# Editing a minibinder against TsaE

The target is tRNA threonylcarbamoyladenosine biosynthesis protein TsaE, from Bacteria candidate phyla.

Target sequence: MLYSSKNEQETQQIAKNLSSNLKGGEILALVGNLGAGKTTFIQGLGLSLGIDRVISPTFILMRKYKTKRFSFYHIDLYRLEVNLKEEIKNLGITDIWGKKENVVAIEWADKIKDLLPKNTIWINFKNIKNQERQIEII

Starting binder: MTNAERKALFKRIFAIEQKRFLRRFKRLMEKYGDDMYETEELEQLGRDFEATDAVAQAARKTGDYRLFIALYGN

Modelled complex:
Amino acid sequence: MLYSSKNEQETQQIAKNLSSNLKGGEILALVGNLGAGKTTFIQGLGLSLGIDRVISPTFILMRKYKTKRFSFYHIDLYRLEVNLKEEIKNLGITDIWGKKENVVAIEWADKIKDLLPKNTIWINFKNIKNQERQIEII
Amino acid sequence: MTNAERKALFKRIFAIEQKRFLRRFKRLMEKYGDDMYETEELEQLGRDFEATDAVAQAARKTGDYRLFIALYGN
């Protein structure tokens, strides 16, 4: 599915539409450059799930939010550089994803692509011009 | 020490610091479970990692690893 977004509000609306289809167990792998709309997209997911404010977990790796439908995990790998696959396994984080009670959104997920299950939903963000973004959900 | 040797040392020290932060995160998960997100310990961990990362990014941008090595190399 390929979407065009003109601004942050449209990016959040695309996320809200995806959120209505979440049933639990989904893994959302967000990929794109800084400023391409990944965090804005996750803020839209959070609003749809009833989360008052989604705060980027960049400096603490991961935040968990309870929602009415499932637990929502927001993971950001931006600052981590070395042996990520091994470290993610050692932390037990691979035990969080794929469970029906959890939905996991991972920023910079391409850093651990080989670790992610085959049923991962990949969301690719590309800057086009000005505030315009292209969002591809695979 | 050459700059190539400083860069190699920087990489080793950063890997050690990253592992220390991740182990601290794991210990908080084990100790507090879901309550960890309300602890000062997690907030302090975040500040510690941010400080380390800021010096590491400056070193990568400039190619000057000396401050990072001085602060974190023992």

All structures and binding effects here are predicted, not measured, and may be mistaken.

## 1. Mutant L22->A

The edit under evaluation is L22->A, and the predicted result is a far looser binder than the starting design, our first reference. On binder helix 1, L22 nestles against target L80, E87 and L91. The mutant has no reliable docked position, probably because alanine is too short to fill this largely hydrophobic patch.

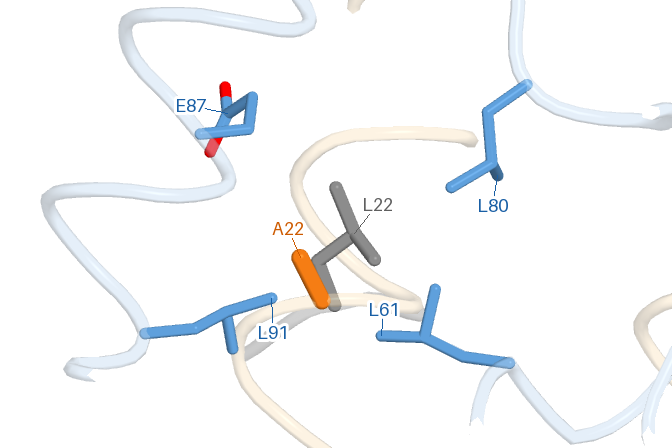
L22->A laid onto the earlier pose, with the old side chain gray, the new one orange, and target L61, L80, E87 and L91 blue. In every panel, a dashed line is a polar contact in that particular model; only those that persist from model to model count as bonds in the text.

## 2. Mutant N3->Q, K19->H

Modelling N3->Q with K19->H places the mutant above the reference. Binder position 3 makes no lasting target contact either way. Further along helix 1, K19 only grazes target E87, whereas H19 rests against it and forms a hydrogen bond. That plausibly explains the gain, though neither edit is tested alone. Both carry forward.

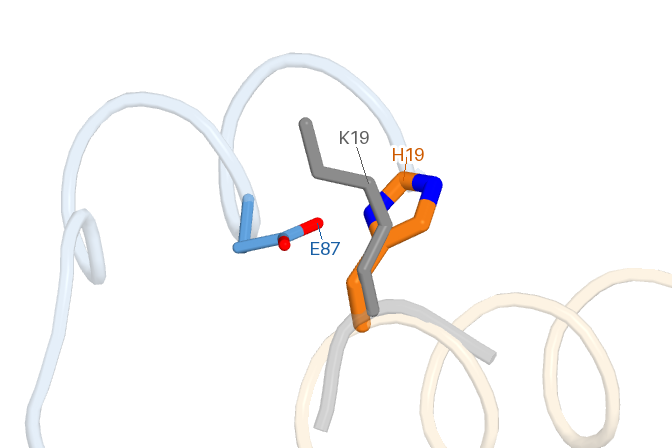
K19->H beside target E87.

## 3. Mutant E50->I

According to the prediction, the E50->I mutant binds worse than the reference. Both side chains lie against target F59 from helix 3, but binder D53 loses its own contact with F59. The branched isoleucine may shift how this stretch of helix sits.

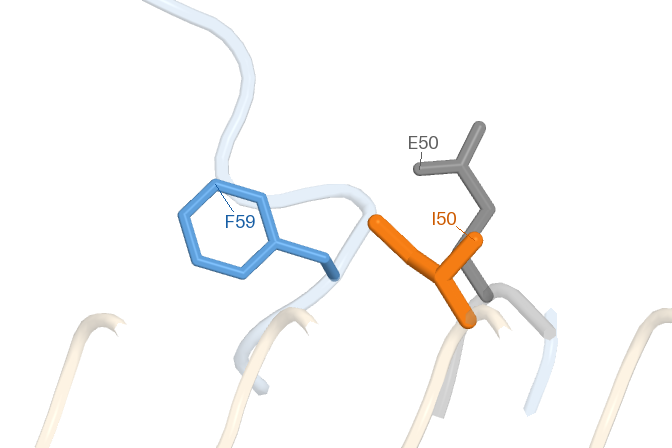
E50->I beside target F59.

## 4. Mutant H19->K, R60->Y

In this model, H19->K with R60->Y appears to leave the binder far worse at binding. In the reference, H19 hydrogen-bonds to target E87, and R60 on helix 3 forms a salt bridge with target E81. The mutant cannot be placed confidently. Disturbing the partners of both glutamates may be responsible, in unknown shares.

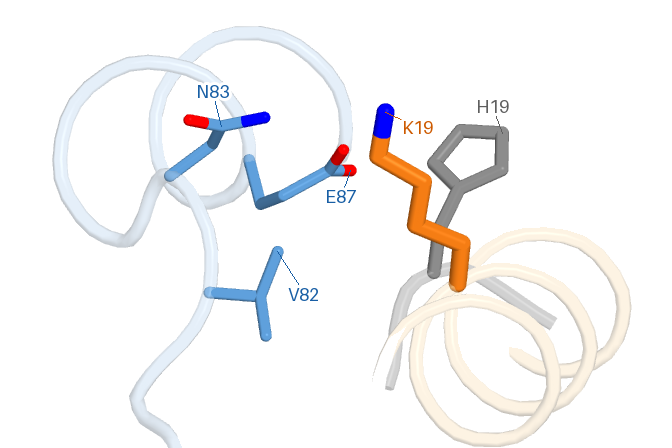
H19->K near target V82, N83 and E87.

## 5. Mutant F25->S, D34->A

The F25->S, D34->A mutant, modelled with the target, is seemingly a much weaker binder. F25 on helix 1 covers target I60, L61 and M62, while D34 on helix 2 pairs with the charge of target K64. No dependable complex emerges, perhaps because a hydrophobic anchor and a salt bridge disappear together.

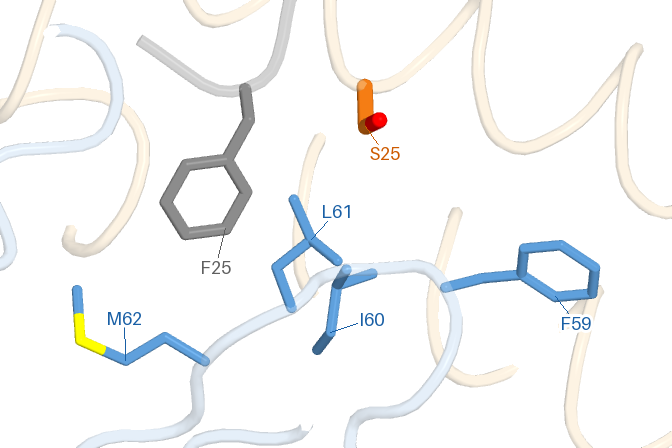
F25->S near target F59, I60, L61 and M62.

## 6. Mutant Q18->D, G46->V

Checked in silico, Q18->D with G46->V looks like a major downgrade. Q18 on helix 1 leans on target L80 and hydrogen-bonds to the backbone of E81 and V82. G46 on helix 3 just brushes target F59 and I60. The mutant's placement is uncertain, but aspartate may be too short for those bonds, and valine may crowd the target loop.

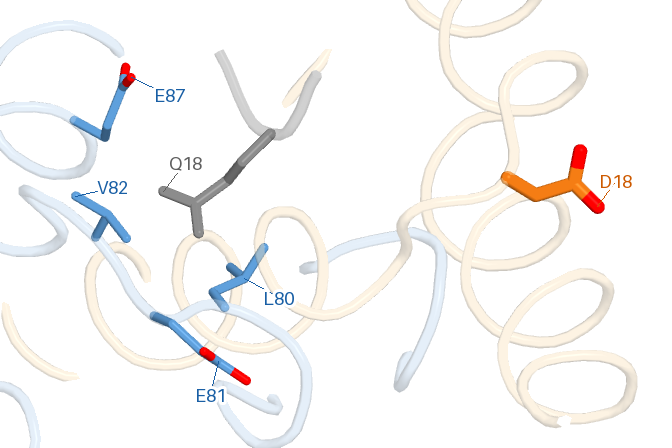
Q18->D laid onto the earlier pose, with target L80, E81, V82 and E87.

## 7. Mutant D34->W

Here the edit is D34->W, and the binder is predicted to hold far more loosely than the reference. Tryptophan cannot reproduce the salt bridge from binder D34 to target K64, and no convincing binding arrangement remains. This lone edit points to position 34 itself, though either lost charge or added bulk could be the cause.

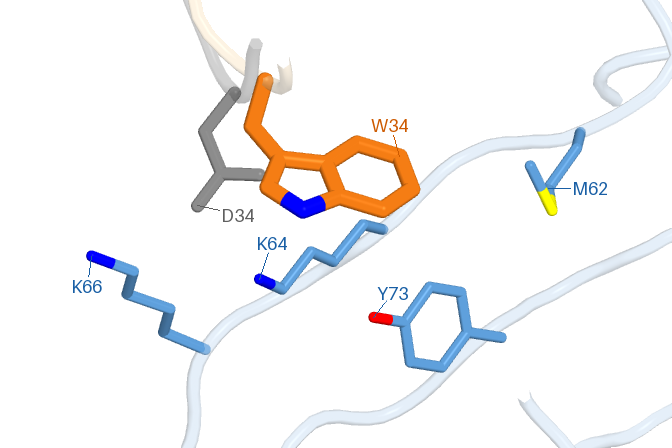
D34->W near target M62, K64, K66 and Y73.

## 8. Mutant Q18->K, Y37->L

Computation puts Q18->K with Y37->L far below the reference. Y37 on helix 2 lies along target M62, R63 and K64 and hydrogen-bonds to the M62 backbone. Leucine offers less surface to that strand, and lysine lacks the amide that binder Q18 uses on the target backbone. Either could explain why the mutant finds no clear position.

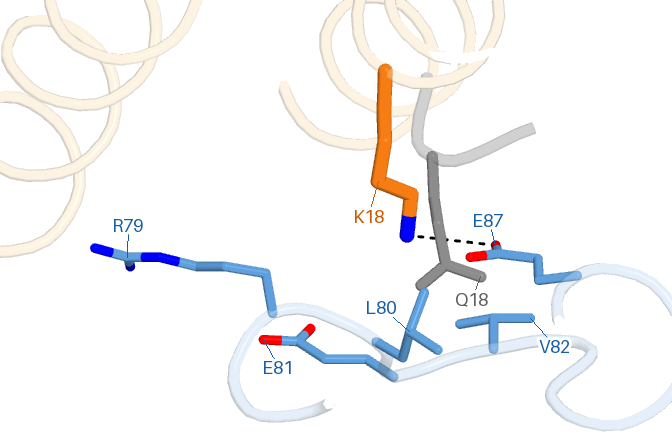
Q18->K near target R79, L80, E81, V82 and E87.

## 9. Mutant L22->N, F49->K

The prediction has the L22->N, F49->K mutant binding far worse than the reference. Binder N22 hydrogen-bonds to target E87 and still touches L91, but loses L80. On helix 3, K49 keeps target F59 while giving up R79 and L80. Binder A15, F25 and K26 also lose contacts. The new polar bond apparently cannot repay so much lost packing.

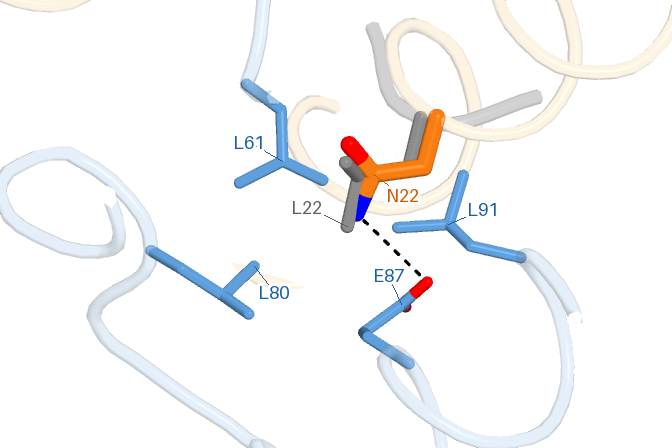
L22->N near target L61, L80, E87 and L91.

## 10. Mutant L45->A

In this model, L45->A appears to make the binder better at binding. L45 on helix 3 touches target I60, while alanine has no steady contact. However, binder F21 now reaches target I60 and L61, and binder Q18 settles against target V82. In exchange, binder Y37 loses its backbone hydrogen bond, and F49 loses target F59 and L80. Removing bulk may let helix 1 seat better. This mutant becomes the reference.

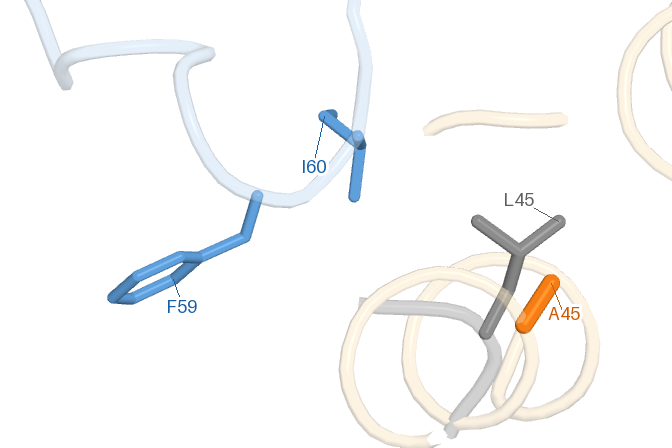
L45->A beside target F59 and I60.

## 11. Mutant K11->E

Modelled in the complex, K11->E seems a much weaker binder. Neither side chain at this helix 1 position steadily touches the target. Elsewhere, binder Q18 loses packing with target V82, binder Y37 loses target I60, binder F49 trades target R79 for L80, and binder D53 gains target F59. These shifts do not clearly explain so large a drop.

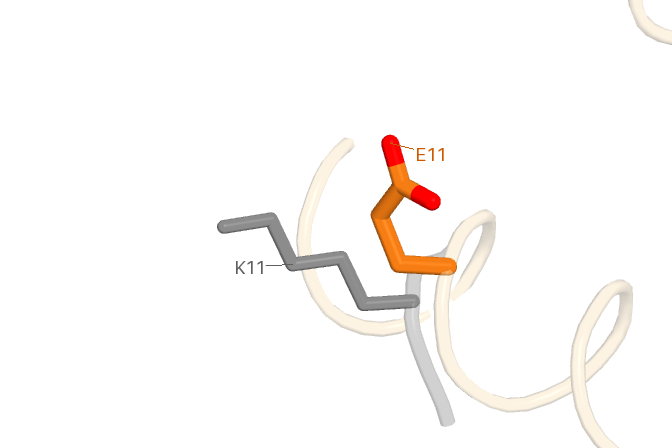
K11->E, with no target residue close enough to draw.

## 12. Mutant F25->S, F49->L

An in silico check of F25->S with F49->L suggests a large downgrade. In the reference, F25 covers target I60, L61 and M62, and F49 rests on target R79. The mutant has no trustworthy bound structure. Both mutants containing S25 fare badly, which casts suspicion on losing that ring without isolating it.

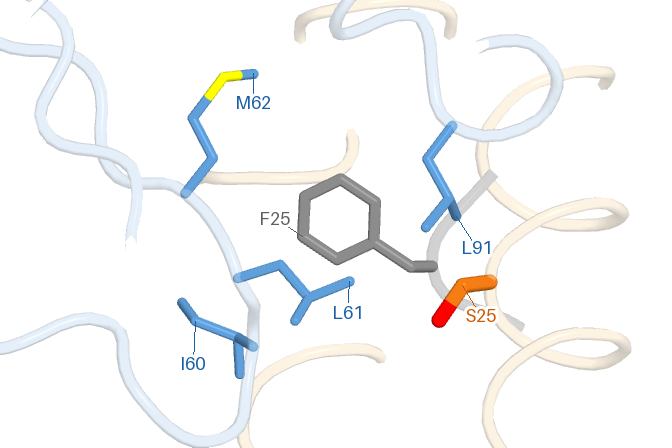
F25->S near target I60, L61, M62 and L91.

## 13. Mutant A15->G, L42->K

The pair being evaluated is A15->G with L42->K, and predicted binding is far looser than the reference's. Binder position 15 only skims the target either way. On helix 3, K42 keeps leucine's contact with target I60 but brings a positive charge near target R63. Binder M29 and R60 lose target I93 and E81, respectively. Charge repulsion could contribute, as could glycine destabilizing helix 1.

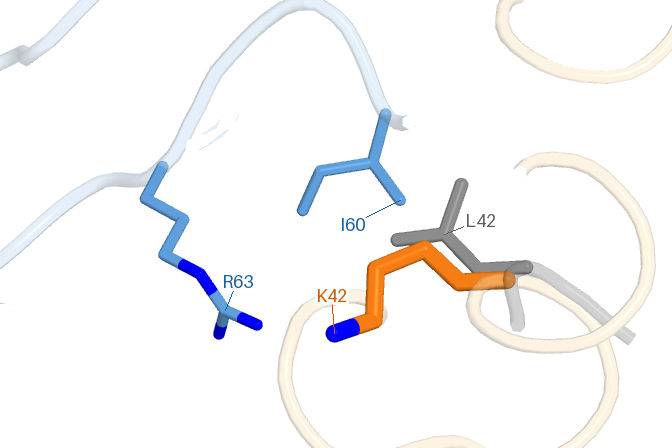
L42->K beside target I60 and R63.

## 14. Mutant F21->T, D34->G

Modelling ranks F21->T with D34->G far below the reference. The binder gives up the ring lying on target I60 and L61 and the carboxylate paired with target K64, and its position becomes uncertain. Either loss could matter, and glycine may also loosen helix 2.

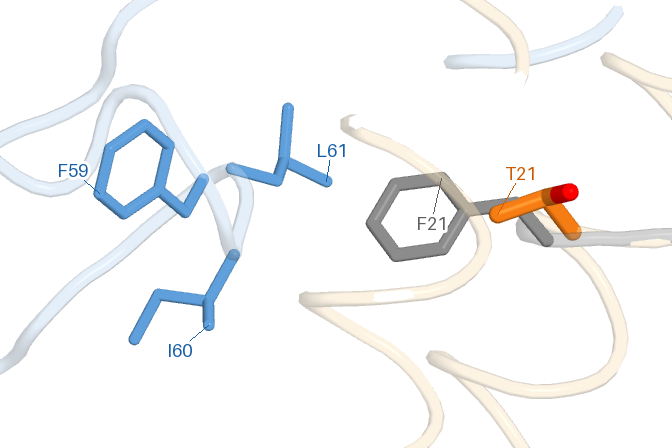
F21->T laid onto the earlier pose, with target F59, I60 and L61.

## 15. Mutant E50->A, D53->Y

According to the prediction, the E50->A, D53->Y mutant binds better than the reference. Both helix 3 residues surrender salt bridges to target R79, and binder R60 stops packing against target E81. Yet A50 still touches target F59 and R79, while Y53 spreads over target Y78, R79 and E81 and hydrogen-bonds to E81. That broader coverage may outweigh the lost charge pairs, though neither edit is isolated. Both carry forward.

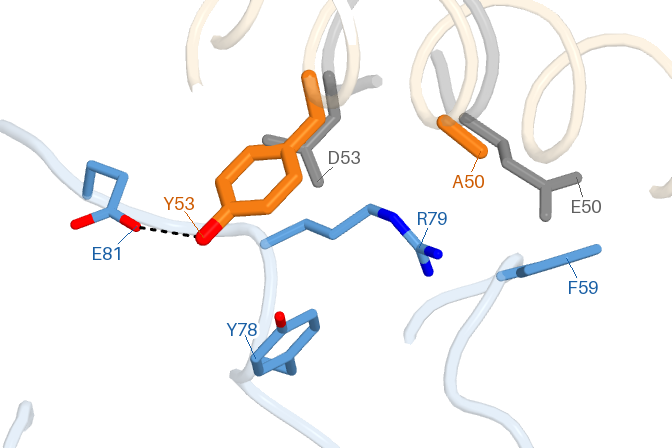
D53->Y and E50->A near target F59, Y78, R79 and E81.

## 16. Mutant Q18->V, G46->V

In this model, Q18->V with G46->V appears to leave binding far worse. Valine's side chain cannot replace binder Q18's hydrogen bonds to the backbone of target E81 and V82, and no reliable complex results. As in mutant 6, crowding by binder V46 near target F59 and I60 is another possible cause.

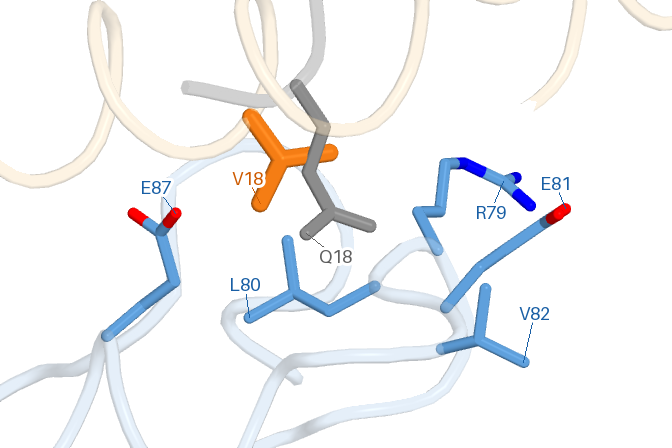
Q18->V near target R79, L80, E81, V82 and E87.

## What TsaE wants from a binder

The best design is mutant 15, which carries N3->Q, K19->H, L45->A, E50->A and D53->Y. It has a confidently modelled interface and is predicted to bind far better than the start.

Final binder: MTQAERKALFKRIFAIEQHRFLRRFKRLMEKYGDDMYETEELEQAGRDFAATYAVAQAARKTGDYRLFIALYGN

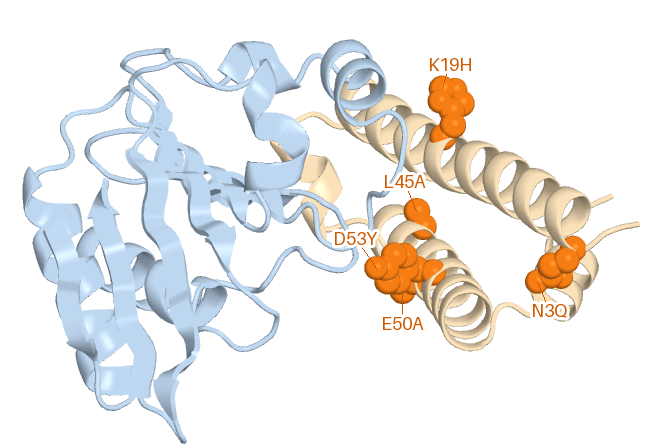
The final complex, with the target pale blue, the binder pale orange and side chains changed from the start as orange spheres.

The predictions favor a hydrophobic center, with binder L22 against target L80 and L91, aromatic F21 and F25 over target I60 and L61, and L42 on target I60. Nearby, alanine suits binder position 45 better than leucine.

Around that center, they favor well-matched polar and aromatic groups: binder Q18 for the backbone of target E81 and V82, H19 for target E87, acidic D34 for target K64 and K66, Y37 along target M62 to K64, and Y53, accompanied by a small A50, across target Y78, R79 and E81.

Single edits argue against alanine at binder position 22, tryptophan at 34, glutamate at 11 and, less strongly, isoleucine at 50. Paired edits, where blame is less certain, argue against replacing binder Q18, removing the interface's aromatic rings, enlarging G46 or placing a positive charge beside target R63.